A nanobody against a halobacterial pterin-binding domain-containing protein

The target was a pterin-binding domain-containing protein from Halobacteria.

Target sequence: MNLKMAHEPNDADGLILNTLTEGRNSPQNLADKLDYSRQYVQNRLQLLNAAEFVENIGGGLYELTDKGRDEIGAPERDQLERVADALDEIEAAFERGDPEAARAALEQAQEAISDTNSND

Starting nanobody, numbered sequentially along the chain: QGQLVESGGGLVQPGGSLRLSCADAGDTFSKFAMAWYRQAPGKERELVARIVKKGFIYYADFVKGRFTISRDNAKSTLYLQMNSLKPEDTAMYYCARIENPPNSQEPYTYWGQGTRVTVSA

All structures and effects on binding described here came from computation, and none was measured.

The first variant changed binder Ala33 in CDR1 and Lys53 in CDR2, both to Arg, and predicted affinity decreased sharply. Both original residues had rested against target Asp35, Ala33 forming a hydrogen bond through its backbone and Lys53 a salt bridge. The variant could not be placed reliably on the target. Arginine complements aspartate in charge, but may have been too bulky here. The starting design remained the reference, the best design so far and the parent of the next variant.

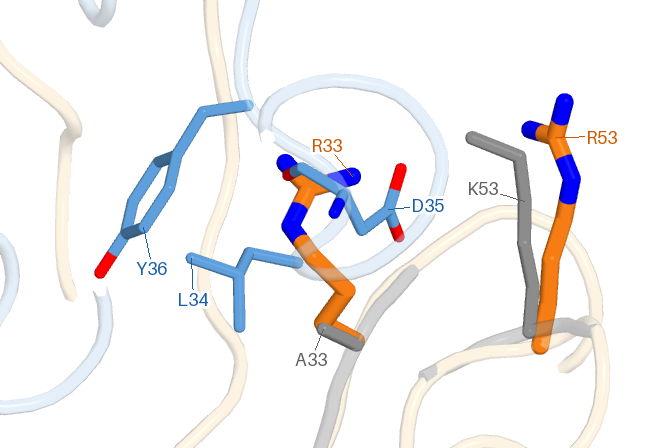
Binder Ala33 to Arg and Lys53 to Arg are overlaid on the reference pose, with old side chains gray, new ones orange, and target Leu34, Asp35 and Tyr36 blue. Here and below, any dashes link polar atoms that lie close in one sampled model; a bond that most other predictions lack is treated as absent in the text.

Changing Ser104 to Phe and Glu106 to Arg in the binder's CDR3 decreased predicted affinity. Ser104 had touched target Gln39, and Glu106 had lain against target Tyr40. No dependable binding geometry emerged, so the effect of added bulk could not be separated from that of reversed charge.

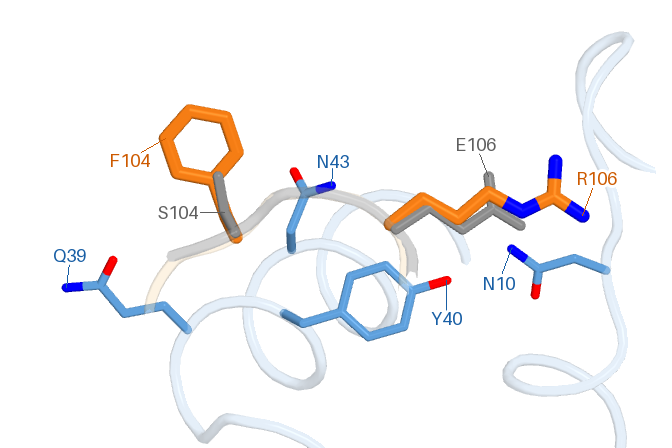
Binder Ser104 to Phe and Glu106 to Arg are shown near target Gln39, Tyr40 and Asn43.

With binder Tyr58 to Ser in CDR2 and Pro107 to Trp in CDR3, predicted affinity fell steeply. Tyr58 had covered Leu15 and Asn18 on a target helix, while Pro107 had nestled against target Tyr36 and Tyr40. The new arrangement was uncertain, but serine plausibly offered too little surface, or tryptophan too much.

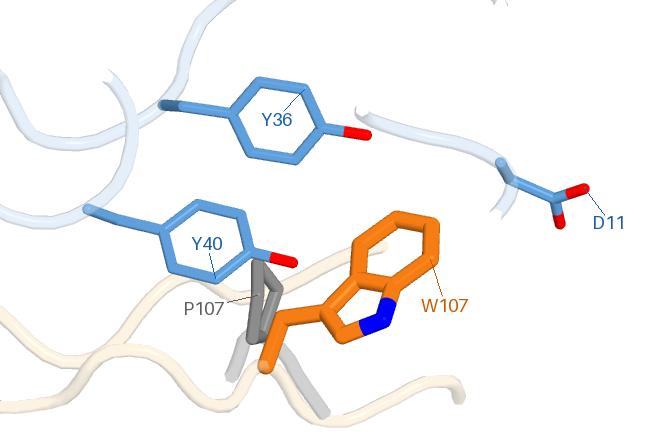
Binder Pro107 to Trp is overlaid on the reference pose beside target Asp11, Tyr36 and Tyr40.

Binder Phe56 to Met in CDR2, combined with Asn100 to Gly in CDR3, lowered predicted affinity. Phe56 had leaned on target Lys33, and Asn100 had touched target Tyr36 and hydrogen-bonded to the backbone of target Asp35. Both replacements added flexibility, a possible cost, although the modelled complex was too uncertain to reveal their contacts.

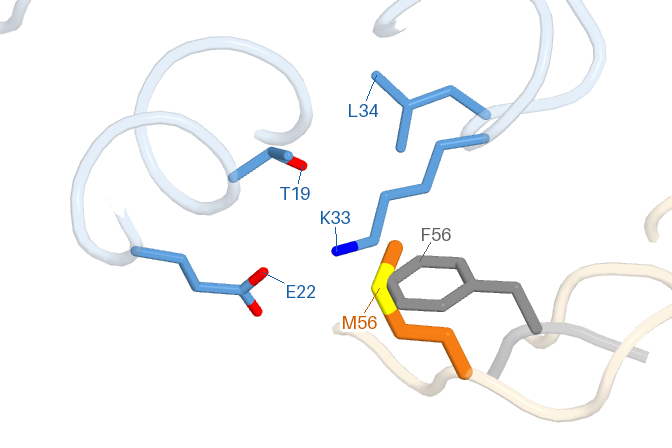
Binder Phe56 to Met is shown with target Thr19, Glu22, Lys33 and Leu34.

A variant carrying binder Tyr58 to Lys and Pro107 to Thr showed a large decrease in predicted affinity. It gave up the rings that had met target Leu15, Asn18, Tyr36 and Tyr40, and found no convincing placement. Charged or polar replacements may have suited these largely nonpolar surfaces poorly.

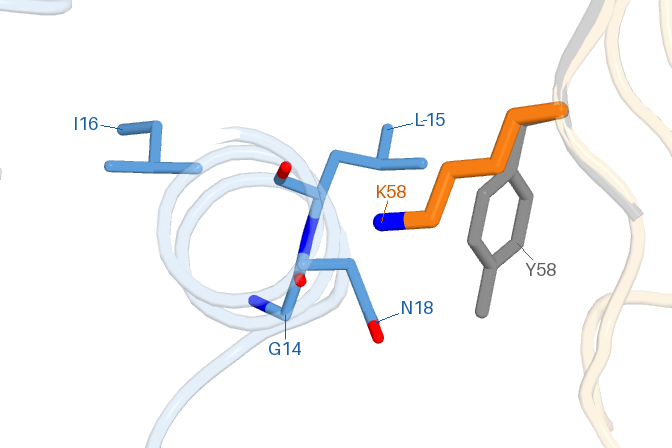
Binder Tyr58 to Lys is overlaid on the reference pose near target Leu15 and Asn18.

When binder Val52 in CDR2 became Trp and Pro107 became Phe, predicted affinity again decreased greatly. Val52 had fitted against target Leu34 and Asp35, and Pro107 against the target's tyrosines. Large aromatic groups may have crowded either site, though no trustworthy complex was available to confirm this.

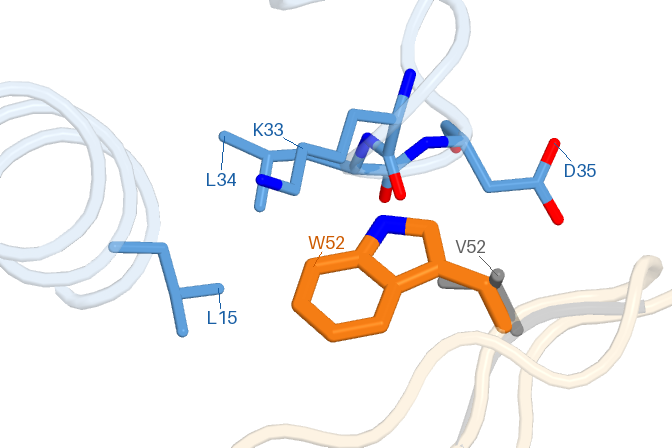
Binder Val52 to Trp is overlaid on the reference pose beside target Lys33, Leu34 and Asp35.

Binder Val52 to Ser with Lys53 to Asn increased predicted affinity greatly. Ser52 only grazed target Lys33 and Asp35. Asn53 stayed against Asp35, with a hydrogen bond from its own backbone in place of the salt bridge. Elsewhere, binder Phe56 gained contact with target Leu34 and binder Gln105 with target Gln39, while binder Leu47 left target Leu15. A smaller residue at 52 may have let CDR2 settle more comfortably against the target loop, but neither change was tested alone. This variant became the reference.

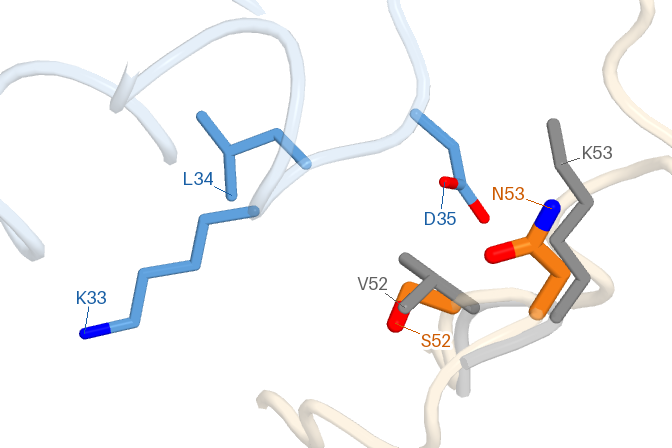
Binder Val52 to Ser and Lys53 to Asn are shown with target Lys33, Leu34 and Asp35.

The next variant changed binder Asn53 back to Lys and Phe56 to Tyr, and predicted affinity increased. Lys53 kept the backbone hydrogen bond and packing at target Asp35, without recovering the salt bridge. Tyr56 retained the ring's contacts with target Lys33 and Leu34 and added hydrogen bonds to Thr19 and Glu22 on the target helix. The new hydroxyl was therefore the likelier source of the gain, although lysine's charge could have contributed. Both changes were carried forward in the new reference.

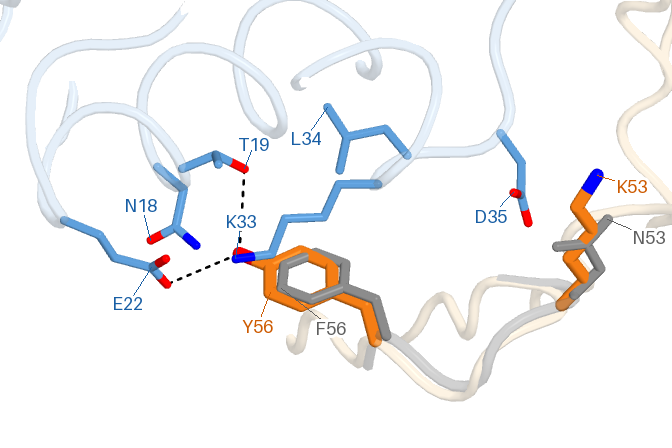
Binder Asn53 to Lys and Phe56 to Tyr are shown with target Thr19, Glu22, Lys33, Leu34 and Asp35.

In the binder's CDR3, Asn100 to His together with Pro107 to Leu caused a steep drop in predicted affinity. In the reference, Asn100 touched target Tyr36 and Ser37 and hydrogen-bonded to the Ser37 backbone. His100 kept that bond and also reached the backbone of target Asp35. Leu107 still met target Tyr36 and Tyr40, but binder Glu106 lost contact with Tyr40. These modest differences hardly explained so large a decrease, and the loss of proline's rigidity may have mattered more.

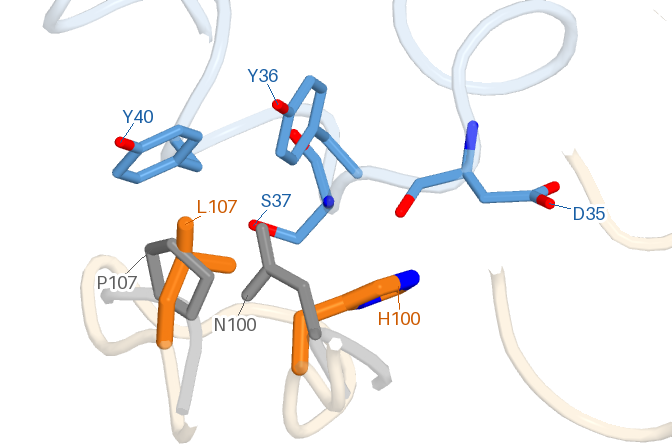
Binder Asn100 to His and Pro107 to Leu are shown against target Asp35, Tyr36, Ser37 and Tyr40.

Binder Asn100 to Asp and Asn103 to Gly, both in CDR3, decreased predicted affinity. Asp100 reproduced the contacts of asparagine. Asn103 had lacked a steady partner, whereas Gly103 brushed target Ser37 and Gln39, and binder Gln105 lost its contact with Gln39. A negative charge near target Asp35 or a looser loop could have been responsible.

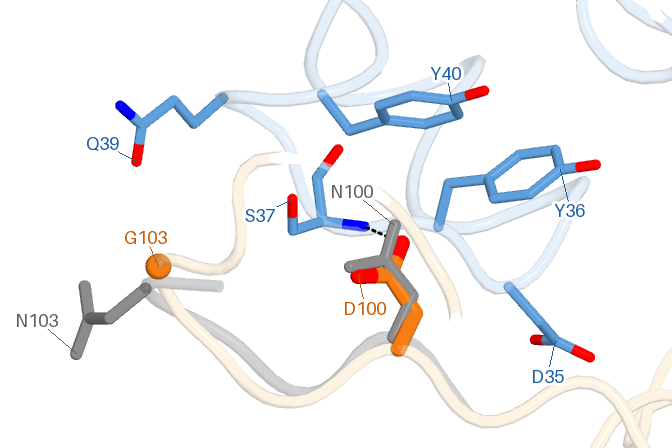
Binder Asn100 to Asp and Asn103 to Gly are shown near target Asp35, Tyr36, Ser37 and Gln39.

Changing binder Tyr56 to Ser and Gln105, in CDR3, to Leu left predicted affinity about the same. Ser56 still touched target Lys33 but lost target Leu34 and the hydrogen bonds to Thr19 and Glu22. Leu105 lay against target Gln39 as glutamine had. Either leucine compensated for the loss, or the tyrosine's bonds were worth less than they appeared. The reference was kept.

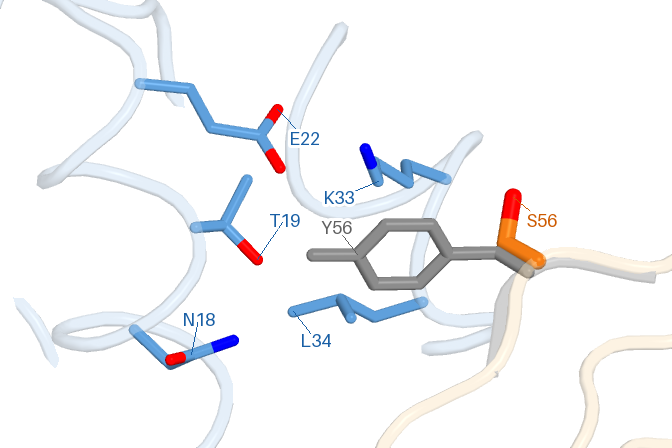
Binder Tyr56 to Ser is shown with target Thr19, Glu22, Lys33 and Leu34.

With binder Phe32 to Asn in CDR1 and Ser52 to Lys, predicted affinity decreased sharply. Position 32 made only glancing contact with target Asp35 before and after. Lys52 pressed against target Lys33 and Asp35 and hydrogen-bonded to the backbone of target Asp32, while binder Tyr56 lost its bonds to target Thr19 and Glu22. The long side chain may have displaced CDR2 despite making contacts of its own, though removing Phe32 could also have unsettled CDR1.

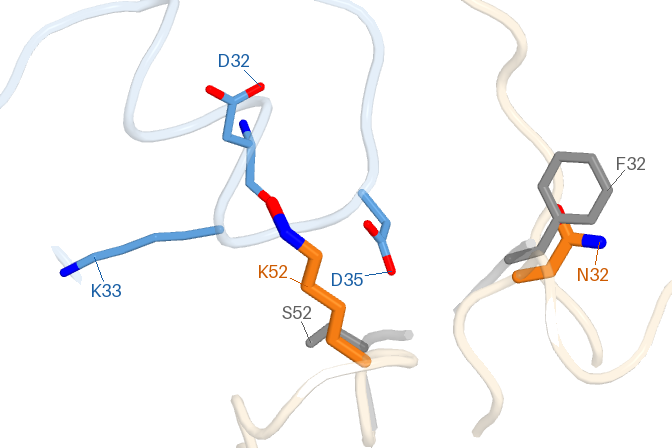
Binder Phe32 to Asn and Ser52 to Lys are shown beside target Asp32, Lys33 and Asp35.

Binder Asn100 to Val with Ser104 to Pro reduced predicted affinity. Val100 kept contact with target Tyr36 but not with target Ser37. The backbone of Ser104 had also hydrogen-bonded to Ser37, whereas Pro104 instead rested on target Gln39. Proline lacks a backbone amide hydrogen and restricts loop shape, either of which could have cost that bond.

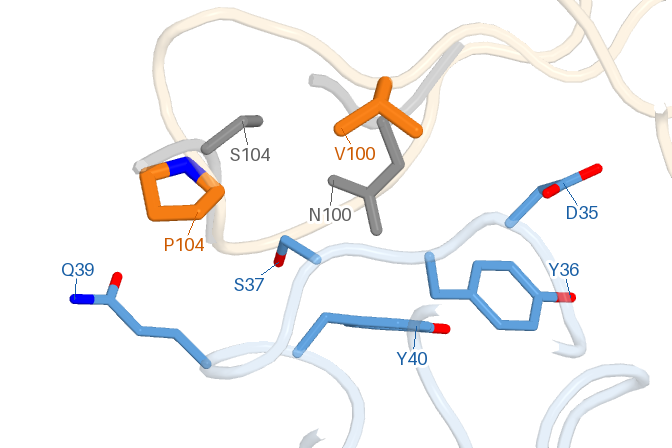
Binder Asn100 to Val and Ser104 to Pro are shown with target Tyr36, Ser37 and Gln39.

Pairing binder Lys53 to Phe with Ser104 to Pro brought a large decrease in predicted affinity. Phe53 preserved the contacts with target Asp35, but put a nonpolar ring beside a carboxylate. Pro104 again exchanged the bond to target Ser37 for contact with target Gln39. Binder Gln105 left Gln39 and binder Tyr56 lost its bond to target Thr19, suggesting that the disturbance spread beyond the changed residues.

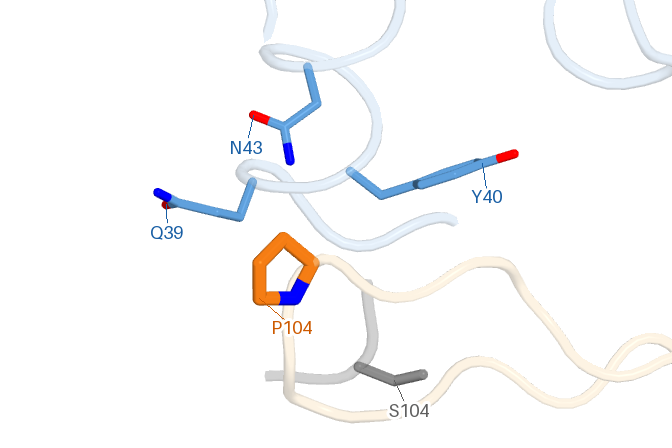
Binder Ser104 to Pro is shown near target Gln39, Tyr40 and Asn43, with the reference binder overlaid on the variant's pose.

When binder Tyr56 became Met and Tyr58 became Lys, predicted affinity fell far below that of the reference. Met56 stayed on target Lys33 and Leu34 without the hydroxyl's hydrogen bonds, and Lys58 stayed on target Leu15 and Asn18. Leu47 in the binder's framework lost contact with target Asp11. Since a variant with Ser56 had been tolerated, suspicion fell more on Lys58, whose flexible, charged chain was probably a poor substitute for a ring against leucine.

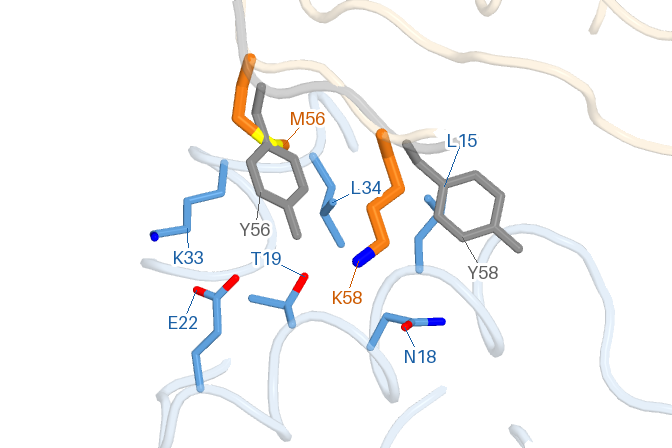
Binder Tyr56 to Met and Tyr58 to Lys are shown with target Leu15, Asn18, Thr19, Glu22, Lys33 and Leu34.

Binder Asn100 to Leu and Gln105 to His made no appreciable difference to predicted affinity. Leu100 touched only target Tyr36, and the hydrogen bonds from binder positions 100 and 104 to target Ser37 disappeared. His105, however, bonded to Ser37 through its own backbone while remaining against target Gln39. That bond may have offset the losses, and asparagine at 100 was evidently dispensable in this setting. The reference stayed unchanged.

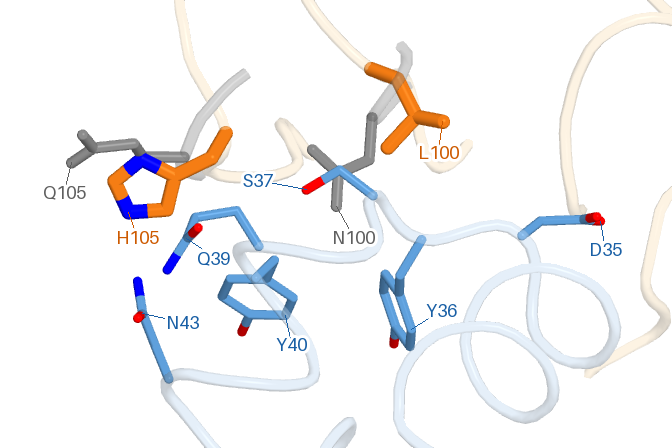
Binder Asn100 to Leu and Gln105 to His are shown near target Tyr36, Ser37 and Gln39.

A variant with binder Tyr58 to Phe and Asn103 to Arg had lower predicted affinity. Phe58 still covered target Leu15 and Asn18, and position 103 still had no lasting partner. Binder Asn100 moved its hydrogen bond from the backbone of target Ser37 to that of Asp35, and binder Glu106 lost contact with target Tyr40. This suggested a shift in CDR3, although a role for the missing hydroxyl could not be excluded.

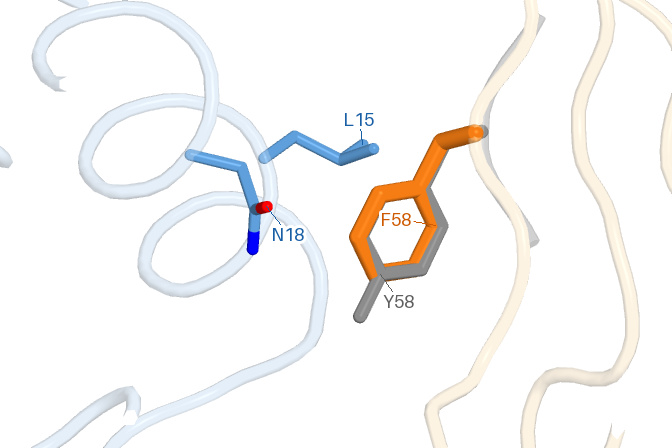
Binder Tyr58 to Phe is shown against target Leu15 and Asn18.

Changing binder Arg50 in CDR2 to Gly and Asn100 to Asp decreased predicted affinity greatly. Arg50 had lain against target Leu15 and Tyr36 and hydrogen-bonded to Tyr36 and the backbone of target Leu34, spanning helix and loop. The variant had no reliable bound arrangement. Glycine could supply none of those side-chain interactions, making it the likelier main cause, but Asp100 may have added to the loss.

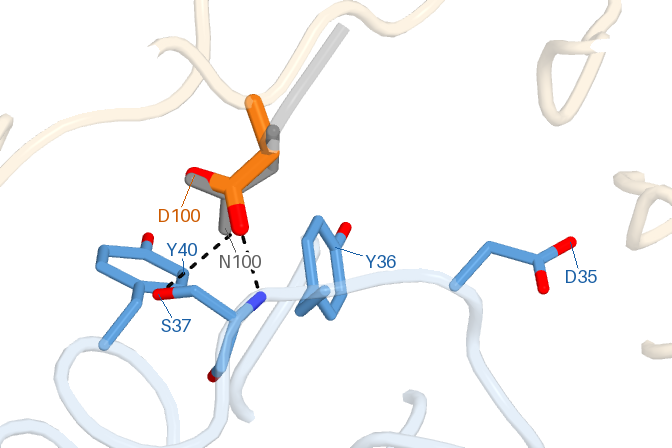
Binder Asn100 to Asp is shown with target Asp35, Tyr36, Ser37 and Tyr40.

The best design overall was the eighth variant, which differed from the start only by Val52 to Ser and Phe56 to Tyr. Its predicted affinity was far higher than that of the starting nanobody, and its interface was modelled with confidence.

Final sequence: QGQLVESGGGLVQPGGSLRLSCADAGDTFSKFAMAWYRQAPGKERELVARISKKGYIYYADFVKGRFTISRDNAKSTLYLQMNSLKPEDTAMYYCARIENPPNSQEPYTYWGQGTRVTVSA

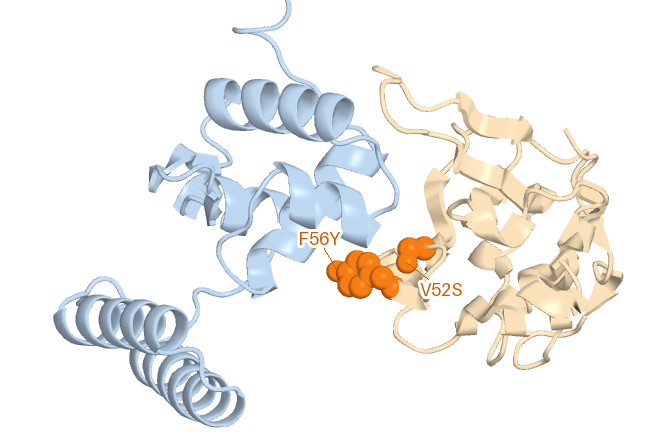
The whole final complex is shown with the target pale blue, the binder pale orange, and the changed side chains, binder Ser52 and Tyr56, as orange spheres.

The predictions favored a binder that held the target's Lys33 to Ser37 segment and the neighboring helical surfaces together. Binder Arg50 spanned target Leu15 and Tyr36, a small Ala33 and a polar Lys53 met target Asp35, and framework Tyr37 and Leu47 met target Asp11. In CDR2, the favored combination was a small serine at 52, a tyrosine at 58 over target Leu15 and Asn18, and a tyrosine at 56 reaching target Thr19 and Glu22, although serine at 56 was tolerated alongside Leu105. In CDR3, they favored Glu106 against target Tyr40, proline at 107 against target Tyr36 and Tyr40, and hydrogen bonding to target Ser37, with some freedom at binder positions 100 and 105.

The predictions argued against large side chains at binder position 52, replacement of Arg50, Tyr58 or Pro107, aspartate at 100 and proline at 104. Each caution rested on paired changes, so the contribution of any single residue remained an inference.